# A nanobody on a DUF5615 domain: reading an interface change by change

The target is a DUF5615 domain-containing protein from the PVC group of bacteria; the sequence shown may be one domain of it. The binder is a nanobody, numbered sequentially along the chain shown.

Target sequence: MSLAVYMDVHVPAAVTEGLRRKLLDVRTAQADSAGRLSDEELLARATAVGCVLLTLDADFLEITARWQQHGVPFSGVLFAPQGTPIGRMIEDSELCLAGMTADEFRSRLVHLPLR

Starting binder sequence: QVQLQESGGGSVQAGGSLKLSCAASGRSISTYSIGWFRQAPGQDREFVATISRRGIPIYADSVKGRFTISRDNAKNTGYLQMNSLKPEDTAVYYCAAGTASLLLFESDVDYWGQGTQVTVSS

Predicted starting complex, target first:
């Protein structure tokens, strides 16, 4: 089945709505009262609830590299640069969440948009 | 300026449980992240678990699902509940505290406890 996704606070609401229309399990940092968490705490929280983190924050490139290098596990990250079109975020996130297993996504950062 | 004292270590057979405590003195732990690291003979000290001051935990792969980290700020104490223990869990367990948001690496740690021995026999 498709993987669940955890939306960083700055992900546009239209992306959240689009993924929910595709019947994905979407959680938001806002509904989880996680707006004050540091970036590393946010990744830890998404991992604890079994969700791939979707974020626009480039800080996660360094964070995930450090966690990978030191064997600290996480459930996965979808990273989209600021300015990525909303439609591309929705479509490409769905492809990854429906097409990858939890094991394939484990401790992996995937760049959006997909090529 | 923070002193950490571990307790609750000891010997147990494989499959058993232990609960480690880390009592802090000097300052309230409410402003610190808490962590547990361990060191087996002849090995480097390795990350086990950490919990942020906001209560967000993360675990090493080797202990996930078996260990639970928690904190009680009112008692100025951190805890590590260790279930389904295996012989490879045998190590000296060190409590850690620091101002970093999570204590994932030794370099994140500001204060160490003295360590408590955990021995798991088969």
């Amino acid at each position: 089945m498709s993987l669940a996704v955890y939306m960083d606070v700055h992900v546009p609401a239209a992306v959240t709505e689009g993924l929910r229309r595709k019947l994905l399990d979407v959680r938001t940092a806002q509904a989880d009262s996680a707006g004050r968490l540091s970036d590393e705490e946010l990744l830890a929280r998404a991992t604890a609830v079994g969700c791939v983190l979707l974020t626009l924050d480039a800080d996660f490139l360094e964070i995930t590299a450090r966690w990978q290098q030191h064997g600290v596990p996480f459930s996965g990250v979808l990273f989209a640069p600021q300015g990525t079109p909303i439609g591309r975020m929705i479509e490409d996130s769905e492809l990854c969440l429906a097409g990858m297993t939890a094991d394939e996504f484990r401790s992996r950062l995937v760049h959006l948009p997909l090529r | 300026q923070v002193q950490l004292q571990e307790s609750g270590g000891g010997s147990v057979q494989a499959g058993g449980s232990l609960k480690l405590s880390c009592a802090a003195s000097g300052r309230s732990i409410s402003t610190y992240s808490i962590g547990w690291f361990r060191q087996a003979p002849g090995q480097d000290r390795e990350f086990v678990a950490t919990i942020s001051r906001r209560g967000i935990p993360i675990y090493a792969d080797s202990v996930k699902g078996r260990f639970t980290i928690s904190r009680d700020n009112a008692k100025n104490t951190g805890y590590l509940q260790m279930n389904s223990l295996k012989p490879e869990d045998t190590a000296v367990y060190y409590c850690a505290a620091g101002t970093a948001s999570l204590l994932l690496f030794e370099s994140d740690v500001d204060y160490w406890g003295q360590g408590t021995q955990v021995t798991v026999s088969s």

Every structure and every effect on binding described here is computed, not measured in an experiment.

## CDR3 and CDR2 over the helices and nearby loops

The starting design is the first incumbent. The first variant makes two changes in the binder's CDR3, L102I and L104R. Predicted affinity falls sharply, and the incumbent stays. In the incumbent, L102 rests against E40, E41 and W67 on the target's helices, while L104 covers the target's W67 and V72. The variant's modelled interface is too uncertain to say where the new side chains go. A likely problem is R104, which brings a positive charge to a spot where leucine met a tryptophan and a valine. The two changes were made together, so the share of each is unknown.

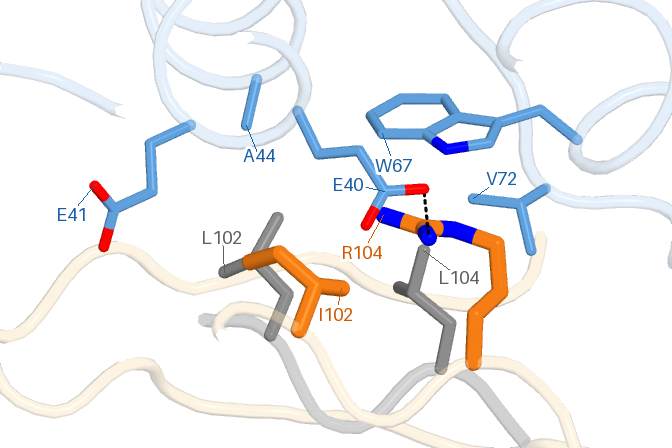
Close-up of L102I and L104R near the target's E40, E41, W67 and V72, with the old side chains in gray, the new ones in orange and the target's residues in blue. In every panel, a dashed line is a polar contact in that particular model; the text goes by what most predictions agree on, which may be fewer bonds.

The next variant combines R54N and I58R in CDR2 with S101H in CDR3. Together they are predicted to be neutral, so the incumbent is kept. R54 forms a salt bridge with the target's E41 and touches L37; N54 touches both residues and replaces the salt bridge with a hydrogen bond to E41. I58 lies against the target's A44, W67 and V72, whereas R58 keeps only A44 and hydrogen-bonds to the backbone of P73. At position 101, serine's hydrogen bond to the target's S38 gives way to simple contact between H101 and S38, with E41 still touched. Gains and losses may offset each other here, but the combination cannot show which change helps or hurts.

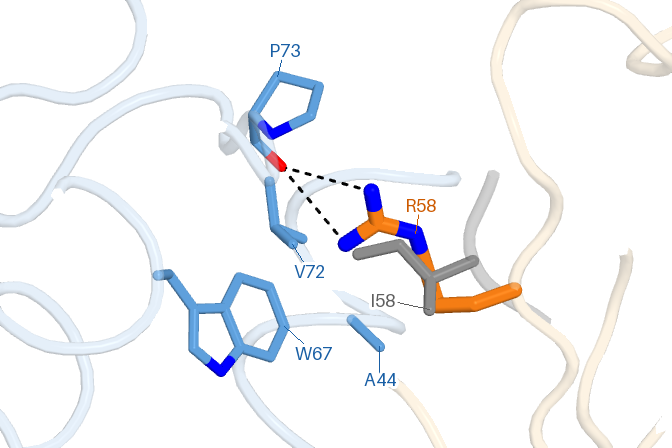
Close-up of I58R near the target's A44, W67, V72 and P73.

L102K changes a single CDR3 residue. It is predicted to be deleterious, and the incumbent remains in place. L102 offers a greasy side chain to the target's W67 and to the sides of E40 and E41. Lysine could in principle pair with those acids, but the model settles on no definite interface, so no such pairing can be claimed. The plain inference is that a charged side chain is a poor replacement for a hydrophobic one beside W67.

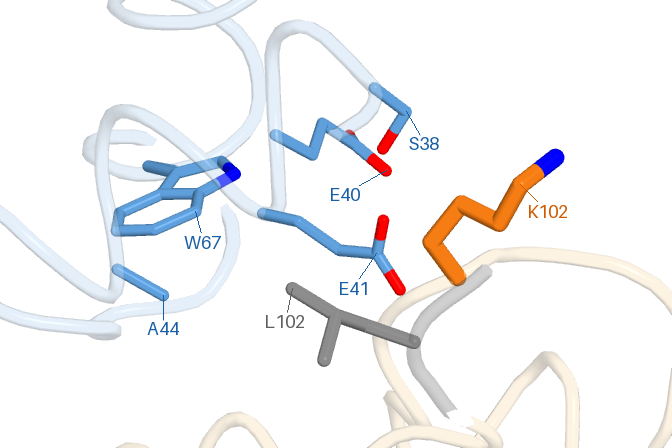
Close-up of L102K near the target's E40, E41 and W67.

Another variant joins I58L and Y59F in CDR2 to S101L in CDR3. Predicted affinity is lower, and the incumbent is unchanged. Before the changes, I58 touches the target's A44, W67 and V72, Y59 only grazes P73, and S101 hydrogen-bonds to S38 while resting on E41. Where the replacements sit cannot be read reliably from the model. Leucine at 101 cannot make a side-chain hydrogen bond to S38, which may contribute, but the three changes are not separated.

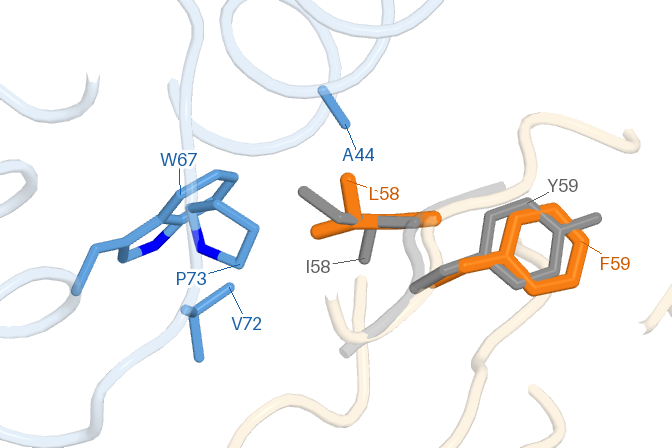
Close-up of I58L and Y59F near the target's A44, W67, V72 and P73.

## CDR2 beside L37 and E41

R54N is now made alone, in CDR2. It is predicted to be beneficial, and the variant becomes the incumbent. The arginine had a salt bridge to the target's E41 and contact with L37. Asparagine keeps the contact with L37, rests on E41 as well, and hydrogen-bonds to that acid. Elsewhere, the binder's I58 loses its contact with the target's V72, and the binder's K64 no longer sits close to the target's R106, a pairing of two positive charges. A compact, neutral, polar side chain seems to suit this spot, even at the cost of a salt bridge.

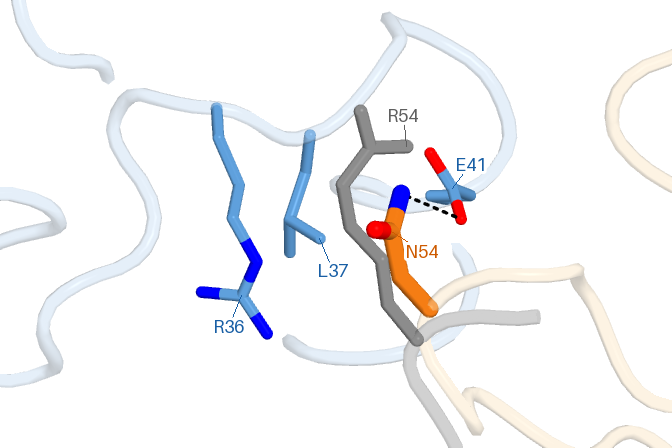
Close-up of R54N near the target's L37 and E41.

## CDR3 around W67 and R66

F105Y is a single change in CDR3. It is predicted to be neutral, so the incumbent, with N54, stays. F105 lies against the target's R66 and H70. Y105 keeps both contacts, and its side chain adds a hydrogen bond to the backbone of R66. Around it, the binder's I58 regains contact with the target's V72, while L102 loses its contact with E41. Tyrosine preserves the aromatic ring, which may be why the swap is tolerated; the extra hydrogen bond brings no predicted gain by itself.

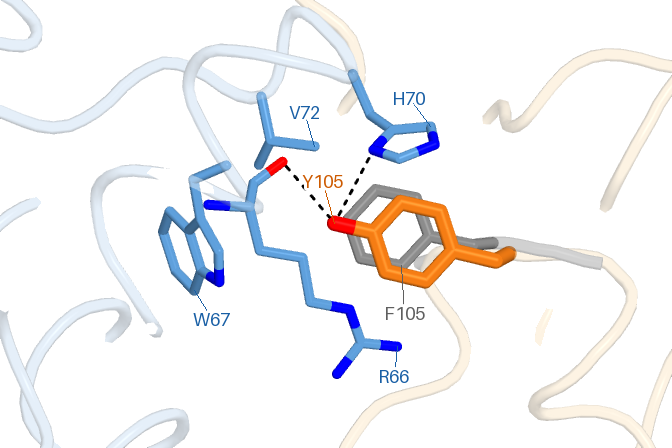
Close-up of F105Y near the target's R66 and H70.

L104Y puts a tyrosine at another CDR3 position. It is predicted to be harmful, and the incumbent holds. L104 covers the target's W67 and V72, a largely hydrophobic surface. The model of the variant is not clear enough to place Y104, so any clash or lost contact is a guess. Its greater bulk and its polar hydroxyl may both fit poorly where leucine sat.

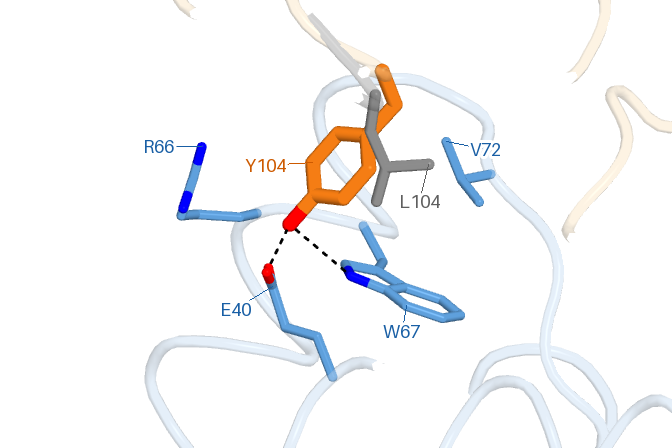
Close-up of L104Y near the target's W67 and V72.

The following variant brings together I58A in CDR2 with F105Y and S107E in CDR3. Predicted affinity rises strongly, and all three changes are carried into the new incumbent. I58 had touched the target's A44 and W67; A58 makes only marginal contact with A44. Y105 still rests on R66 and H70, and now hydrogen-bonds to the target's E40. S107 had no steady partner on the target, while E107 forms a salt bridge with R66. The binder's framework residue F47 also gains contact with V72.

The new pairing of opposite charges at E107 and R66 is a plausible source of the gain. F105Y alone was neutral in the same background, so the improvement depends on the other changes or on the combination, which this variant cannot untangle.

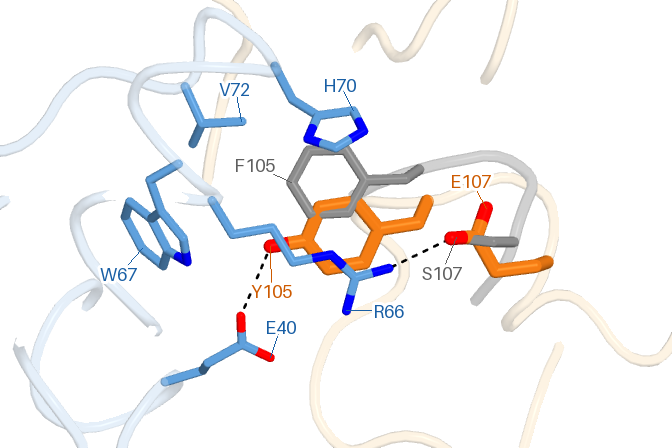
Close-up of F105Y and S107E near the target's E40, R66 and H70.

S101R and L104M are tried together in CDR3. Predicted affinity is much lower, and the incumbent stays. S101 hydrogen-bonds to the target's S38 and touches E41. R101 keeps contact with both and gains a salt bridge with E41, yet loses the hydrogen bond to S38. M104 touches the same W67 and V72 as L104 did. These contacts do not explain so large a drop, and neither change can be blamed alone. The case does show that an added salt bridge is no guarantee of a better prediction.

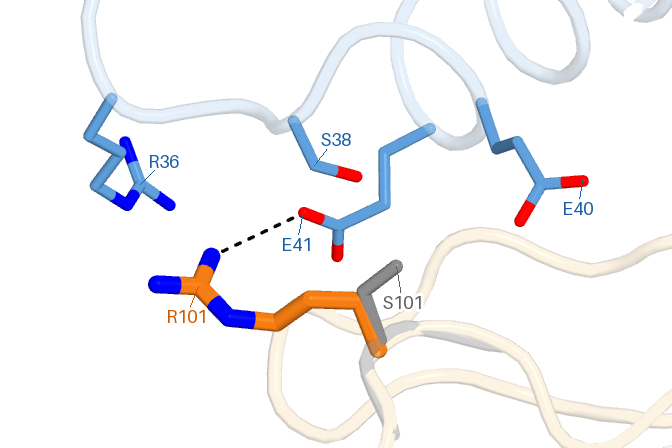
Close-up of S101R near the target's S38 and E41.

L102V trims one CDR3 side chain while keeping it hydrophobic. It is predicted to be damaging, so L102 is retained in the incumbent. Both leucine and valine rest against the target's E40 and E41, and the listed contacts are the same before and after. They therefore offer no direct explanation. Valine is smaller, so it may simply cover less of the surface.

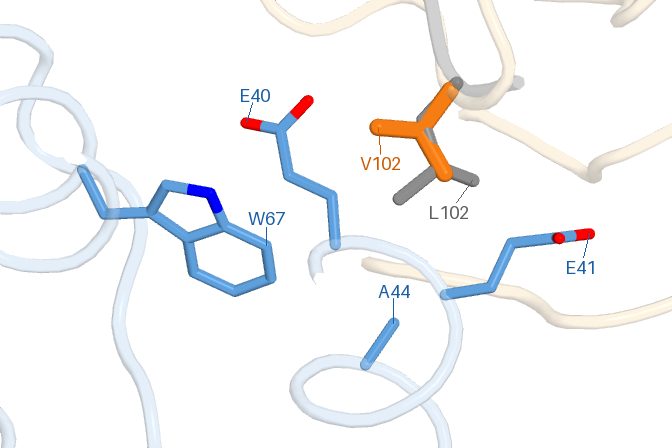
Close-up of L102V near the target's E40 and E41.

## CDR2 and CDR3 from L37 to H70

The next variant pairs N54R in CDR2 with Y105Q in CDR3. Predicted affinity falls sharply, and the incumbent is unchanged. N54 touches the target's L37 and hydrogen-bonds to E41; R54 keeps L37 and restores the salt bridge with E41. Y105 touches R66 and H70 and hydrogen-bonds to E40, whereas Q105 contacts and hydrogen-bonds to H70 alone.

The neighborhood shifts too. The binder's E107 loses its salt bridge with R66, although D108 picks one up. L102 exchanges contact with E41 for contact with W67, and L104 loses V72. Glutamine is polar but lacks an aromatic ring, which may weaken the hold on R66. The effect of each change remains unseparated.

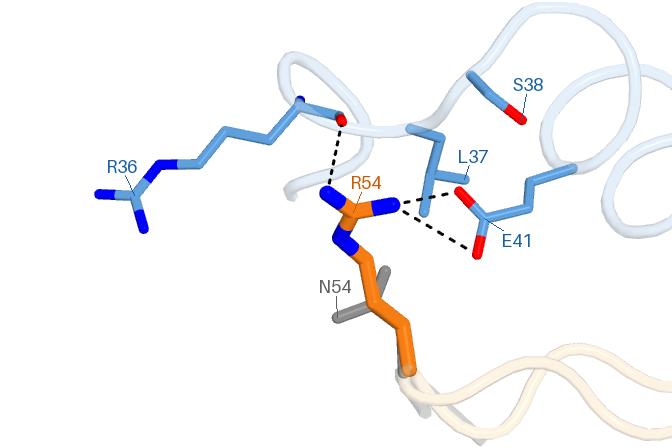
Close-up of N54R near the target's L37 and E41.

Y59F in CDR2 and D108E in CDR3 form the next pair. Together they are predicted to be advantageous, and both enter the new incumbent. Y59 and F59 alike only skim the target's V72 and P73. D108 has no steady contact with the target, while E108 comes just within reach of R66 without forming a salt bridge. Such faint contacts do not account for the gain, and it cannot be assigned to one change.

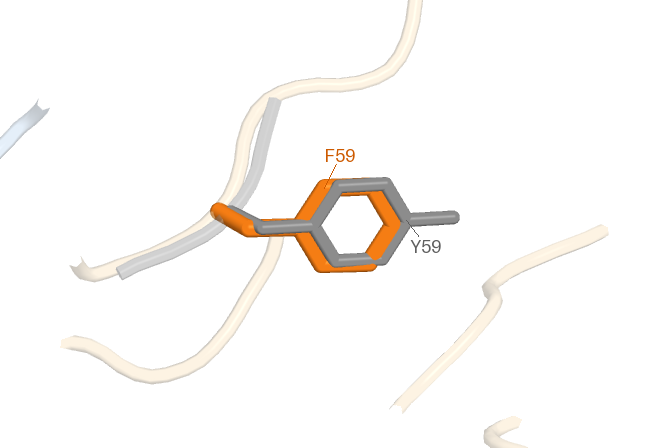
Close-up of Y59F, with no target residue near enough to be drawn.

Y105M replaces the CDR3 tyrosine with a flexible hydrophobic residue. It is predicted to be strongly deleterious, and the incumbent keeps Y105. Tyrosine touches the target's R66 and H70 and hydrogen-bonds to E40; methionine retains only H70. Although L102 gains W67, other binder residues lose ground: I56 leaves R45, S101 leaves E41 and L104 leaves V72. Methionine has neither an aromatic ring nor a hydrogen-bonding hydroxyl, and the prediction suggests that its hydrophobic character is not enough.

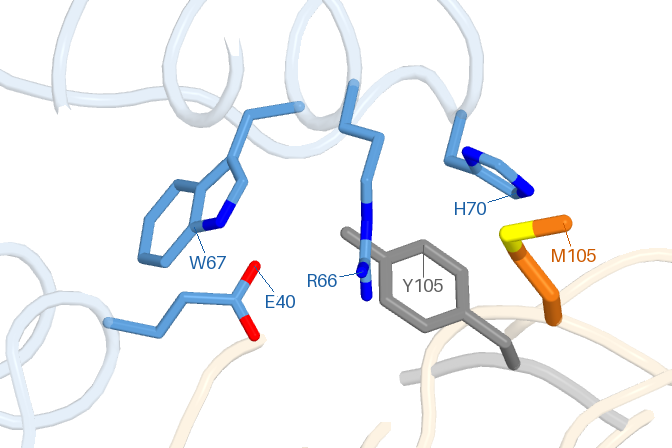
Close-up of Y105M near the target's E40, R66 and H70.

S52E introduces an acid into CDR2. Predicted affinity is far lower, and the incumbent remains. S52 both touches the target's E41 and hydrogen-bonds to it. The variant's own interface is modelled without enough certainty to read its contacts. Still, a negative charge placed where serine met a glutamate would be expected to meet repulsion, a simple reason that fits the size of the fall.

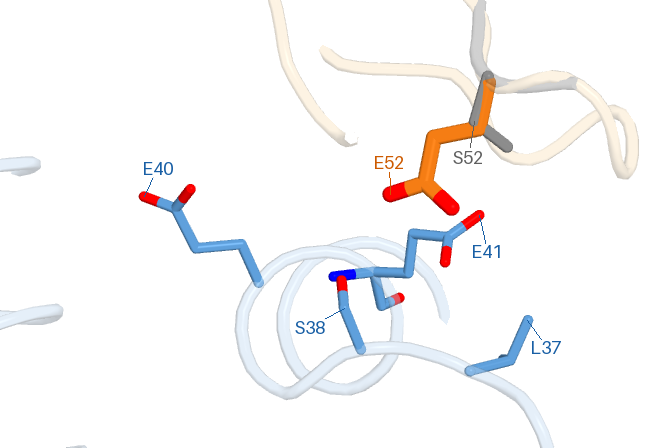
Close-up of S52E near the target's E41 and S38, with the variant laid onto the earlier design's pose.

A58L enlarges the small CDR2 residue. It is predicted to be harmful, and A58 stays in the incumbent. The alanine makes only slight contact with the target's A44. The leucine reaches A44, W67 and V72, so its own contacts improve. Yet the binder's F47 loses V72, the backbone of D61 loses its hydrogen bond with the backbone of G71, and Y105 loses its hydrogen bond to E40. A larger side chain may disturb its surroundings more than its added contact repays.

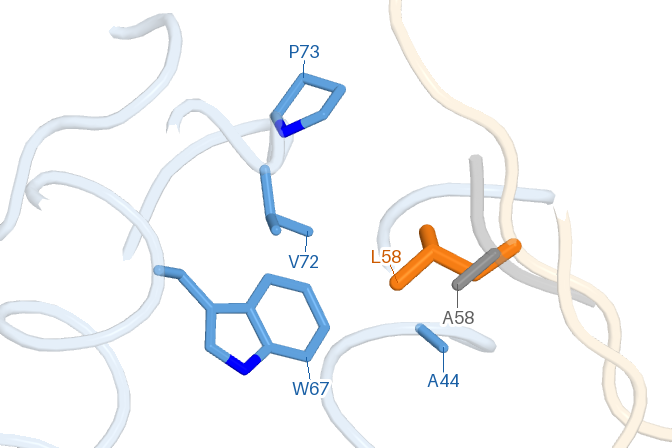
Close-up of A58L near the target's A44, W67 and V72.

## CDR3 between E40 and R66

L104I swaps one CDR3 hydrophobic residue for another of equal size. Predicted affinity is higher, and I104 joins the incumbent. L104 had touched the target's W67 and V72; I104 touches W67 only. Nearby, however, L102 gains W67, and Y105 gains contact with E40 and a hydrogen bond to W67. Leucine and isoleucine are similarly hydrophobic, so the difference probably lies in side-chain shape and how it lets the neighbors settle.

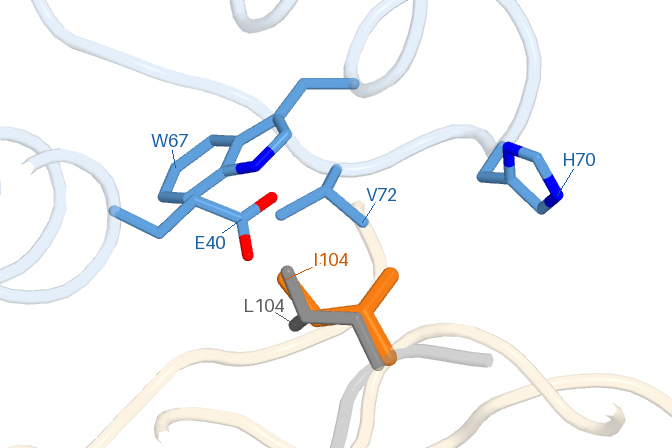
Close-up of L104I near the target's W67 and V72.

I104V shortens that same side chain. It is predicted to be deleterious, so the incumbent keeps isoleucine. I104 rests on the target's W67, but V104 loses it and has only a glancing contact with V72. Valine is branched much like isoleucine but smaller, which may leave it unable to cover the tryptophan.

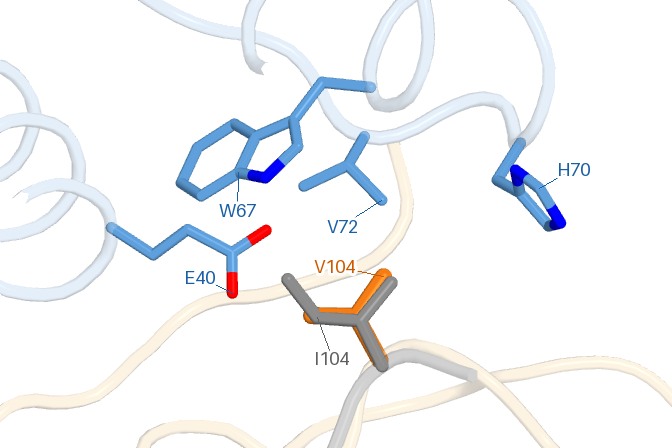
Close-up of I104V near the target's W67 and V72.

S101T and Y105R are made together in CDR3. Predicted affinity drops steeply, and neither change is carried forward. S101 hydrogen-bonds to the target's S38 and touches E41; T101 keeps only the contact with E41. Y105 touches E40, R66 and H70 and hydrogen-bonds to E40 and W67. R105 still touches R66 and H70, but loses both hydrogen bonds and sets its positive charge near that of R66.

I104 gains H70 and V72, while N54 loses L37, I56 loses R45 and L102 loses E41. Repulsion between R105 and R66 is a reasonable suspect, though the threonine may also contribute.

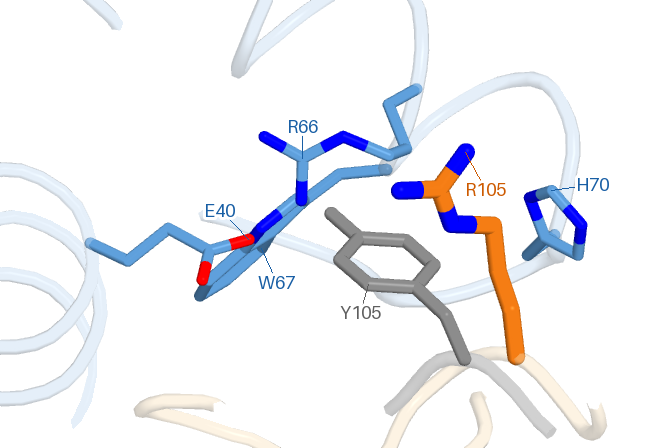
Close-up of Y105R near the target's E40, R66, W67 and H70.

E108T removes an acid from CDR3. It is predicted to be neutral, and the incumbent is kept. E108 comes only marginally near the target's R66, and T108 has no steady contact with the target at all. With so little contact to lose, a small effect is unsurprising.

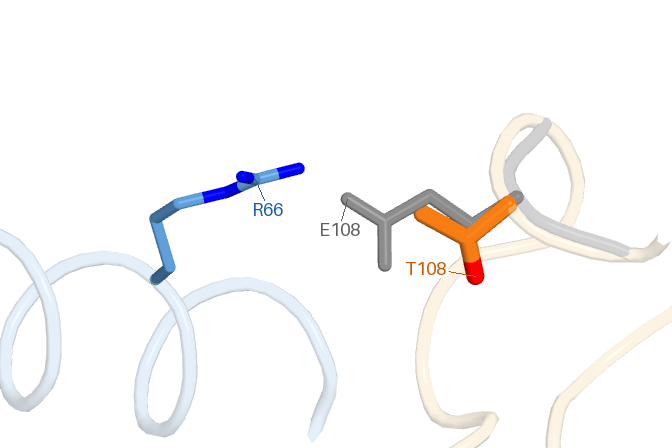
Close-up of E108T near the target's R66.

The last incumbent is therefore the best design overall. It carries R54N, I58A, Y59F, L104I, F105Y, S107E and D108E, and its predicted affinity is far higher than that of the starting design.

Final binder sequence: QVQLQESGGGSVQAGGSLKLSCAASGRSISTYSIGWFRQAPGQDREFVATISRNGIPAFADSVKGRFTISRDNAKNTGYLQMNSLKPEDTAVYYCAAGTASLLIYEEEVDYWGQGTQVTVSS

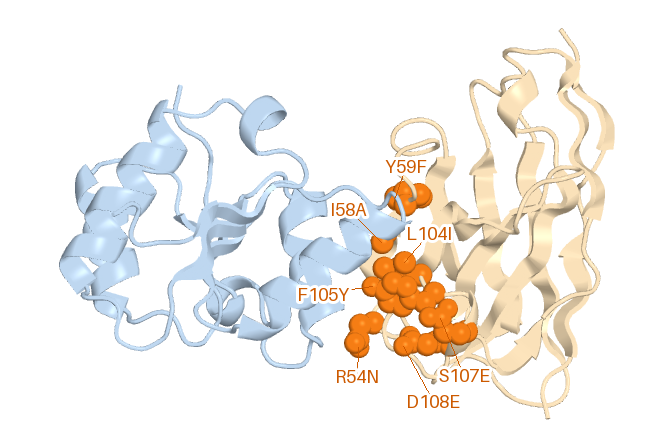
The whole final complex, with the target in pale blue, the binder in pale orange and the side chains that differ from the start as orange spheres.

## What this target wants from a binder

The predictions favor a hydrophobic center in CDR3, set against the target's W67 and the sides of E40 and E41. Position 102 calls for leucine: lysine and valine were both predicted to be worse on their own. Position 104 favors isoleucine over leucine, with valine and tyrosine less suitable. Arginine and methionine there appeared only in poor combinations, so their separate effects are uncertain. Hydrophobicity alone is not enough; size and shape seem to matter too.

Position 105 is best filled by an aromatic residue that can also make polar contacts. Tyrosine meets the target's E40, R66, W67 and H70 in the final model. Phenylalanine was equivalent in an earlier background, but methionine was much worse. Glutamine and arginine also accompanied large losses, each alongside another change. Next to it, E107 offers a charge opposite to that of R66, a promising feature whose separate value was never tested. Position 108 looks permissive, at least between glutamate and threonine.

In CDR2, the predictions favor small or compact polar residues near the target's E41: S52 and N54 both hydrogen-bond to it. An acid at 52 is best avoided. Asparagine at 54 was better than arginine when tested alone, even though arginine formed a salt bridge. Position 58 favors alanine over leucine in the later background, so filling space there is not automatically useful. The value of F59 remains unresolved.

S101 deserves caution. It hydrogen-bonds to the target's S38 and touches E41, and none of its replacements came with a predicted improvement, but all were tested in combinations. I56, which touches L37, E41, A44 and R45, and D61, which forms a salt bridge with R106, also support the final interface. Neither was varied, so keeping them is a cautious choice rather than a tested rule.

The broader lesson is to judge a change by its whole neighborhood. On this target, a new salt bridge or a larger contact surface did not reliably raise predicted affinity, while well-matched side chains that left their neighbors in place often fared better.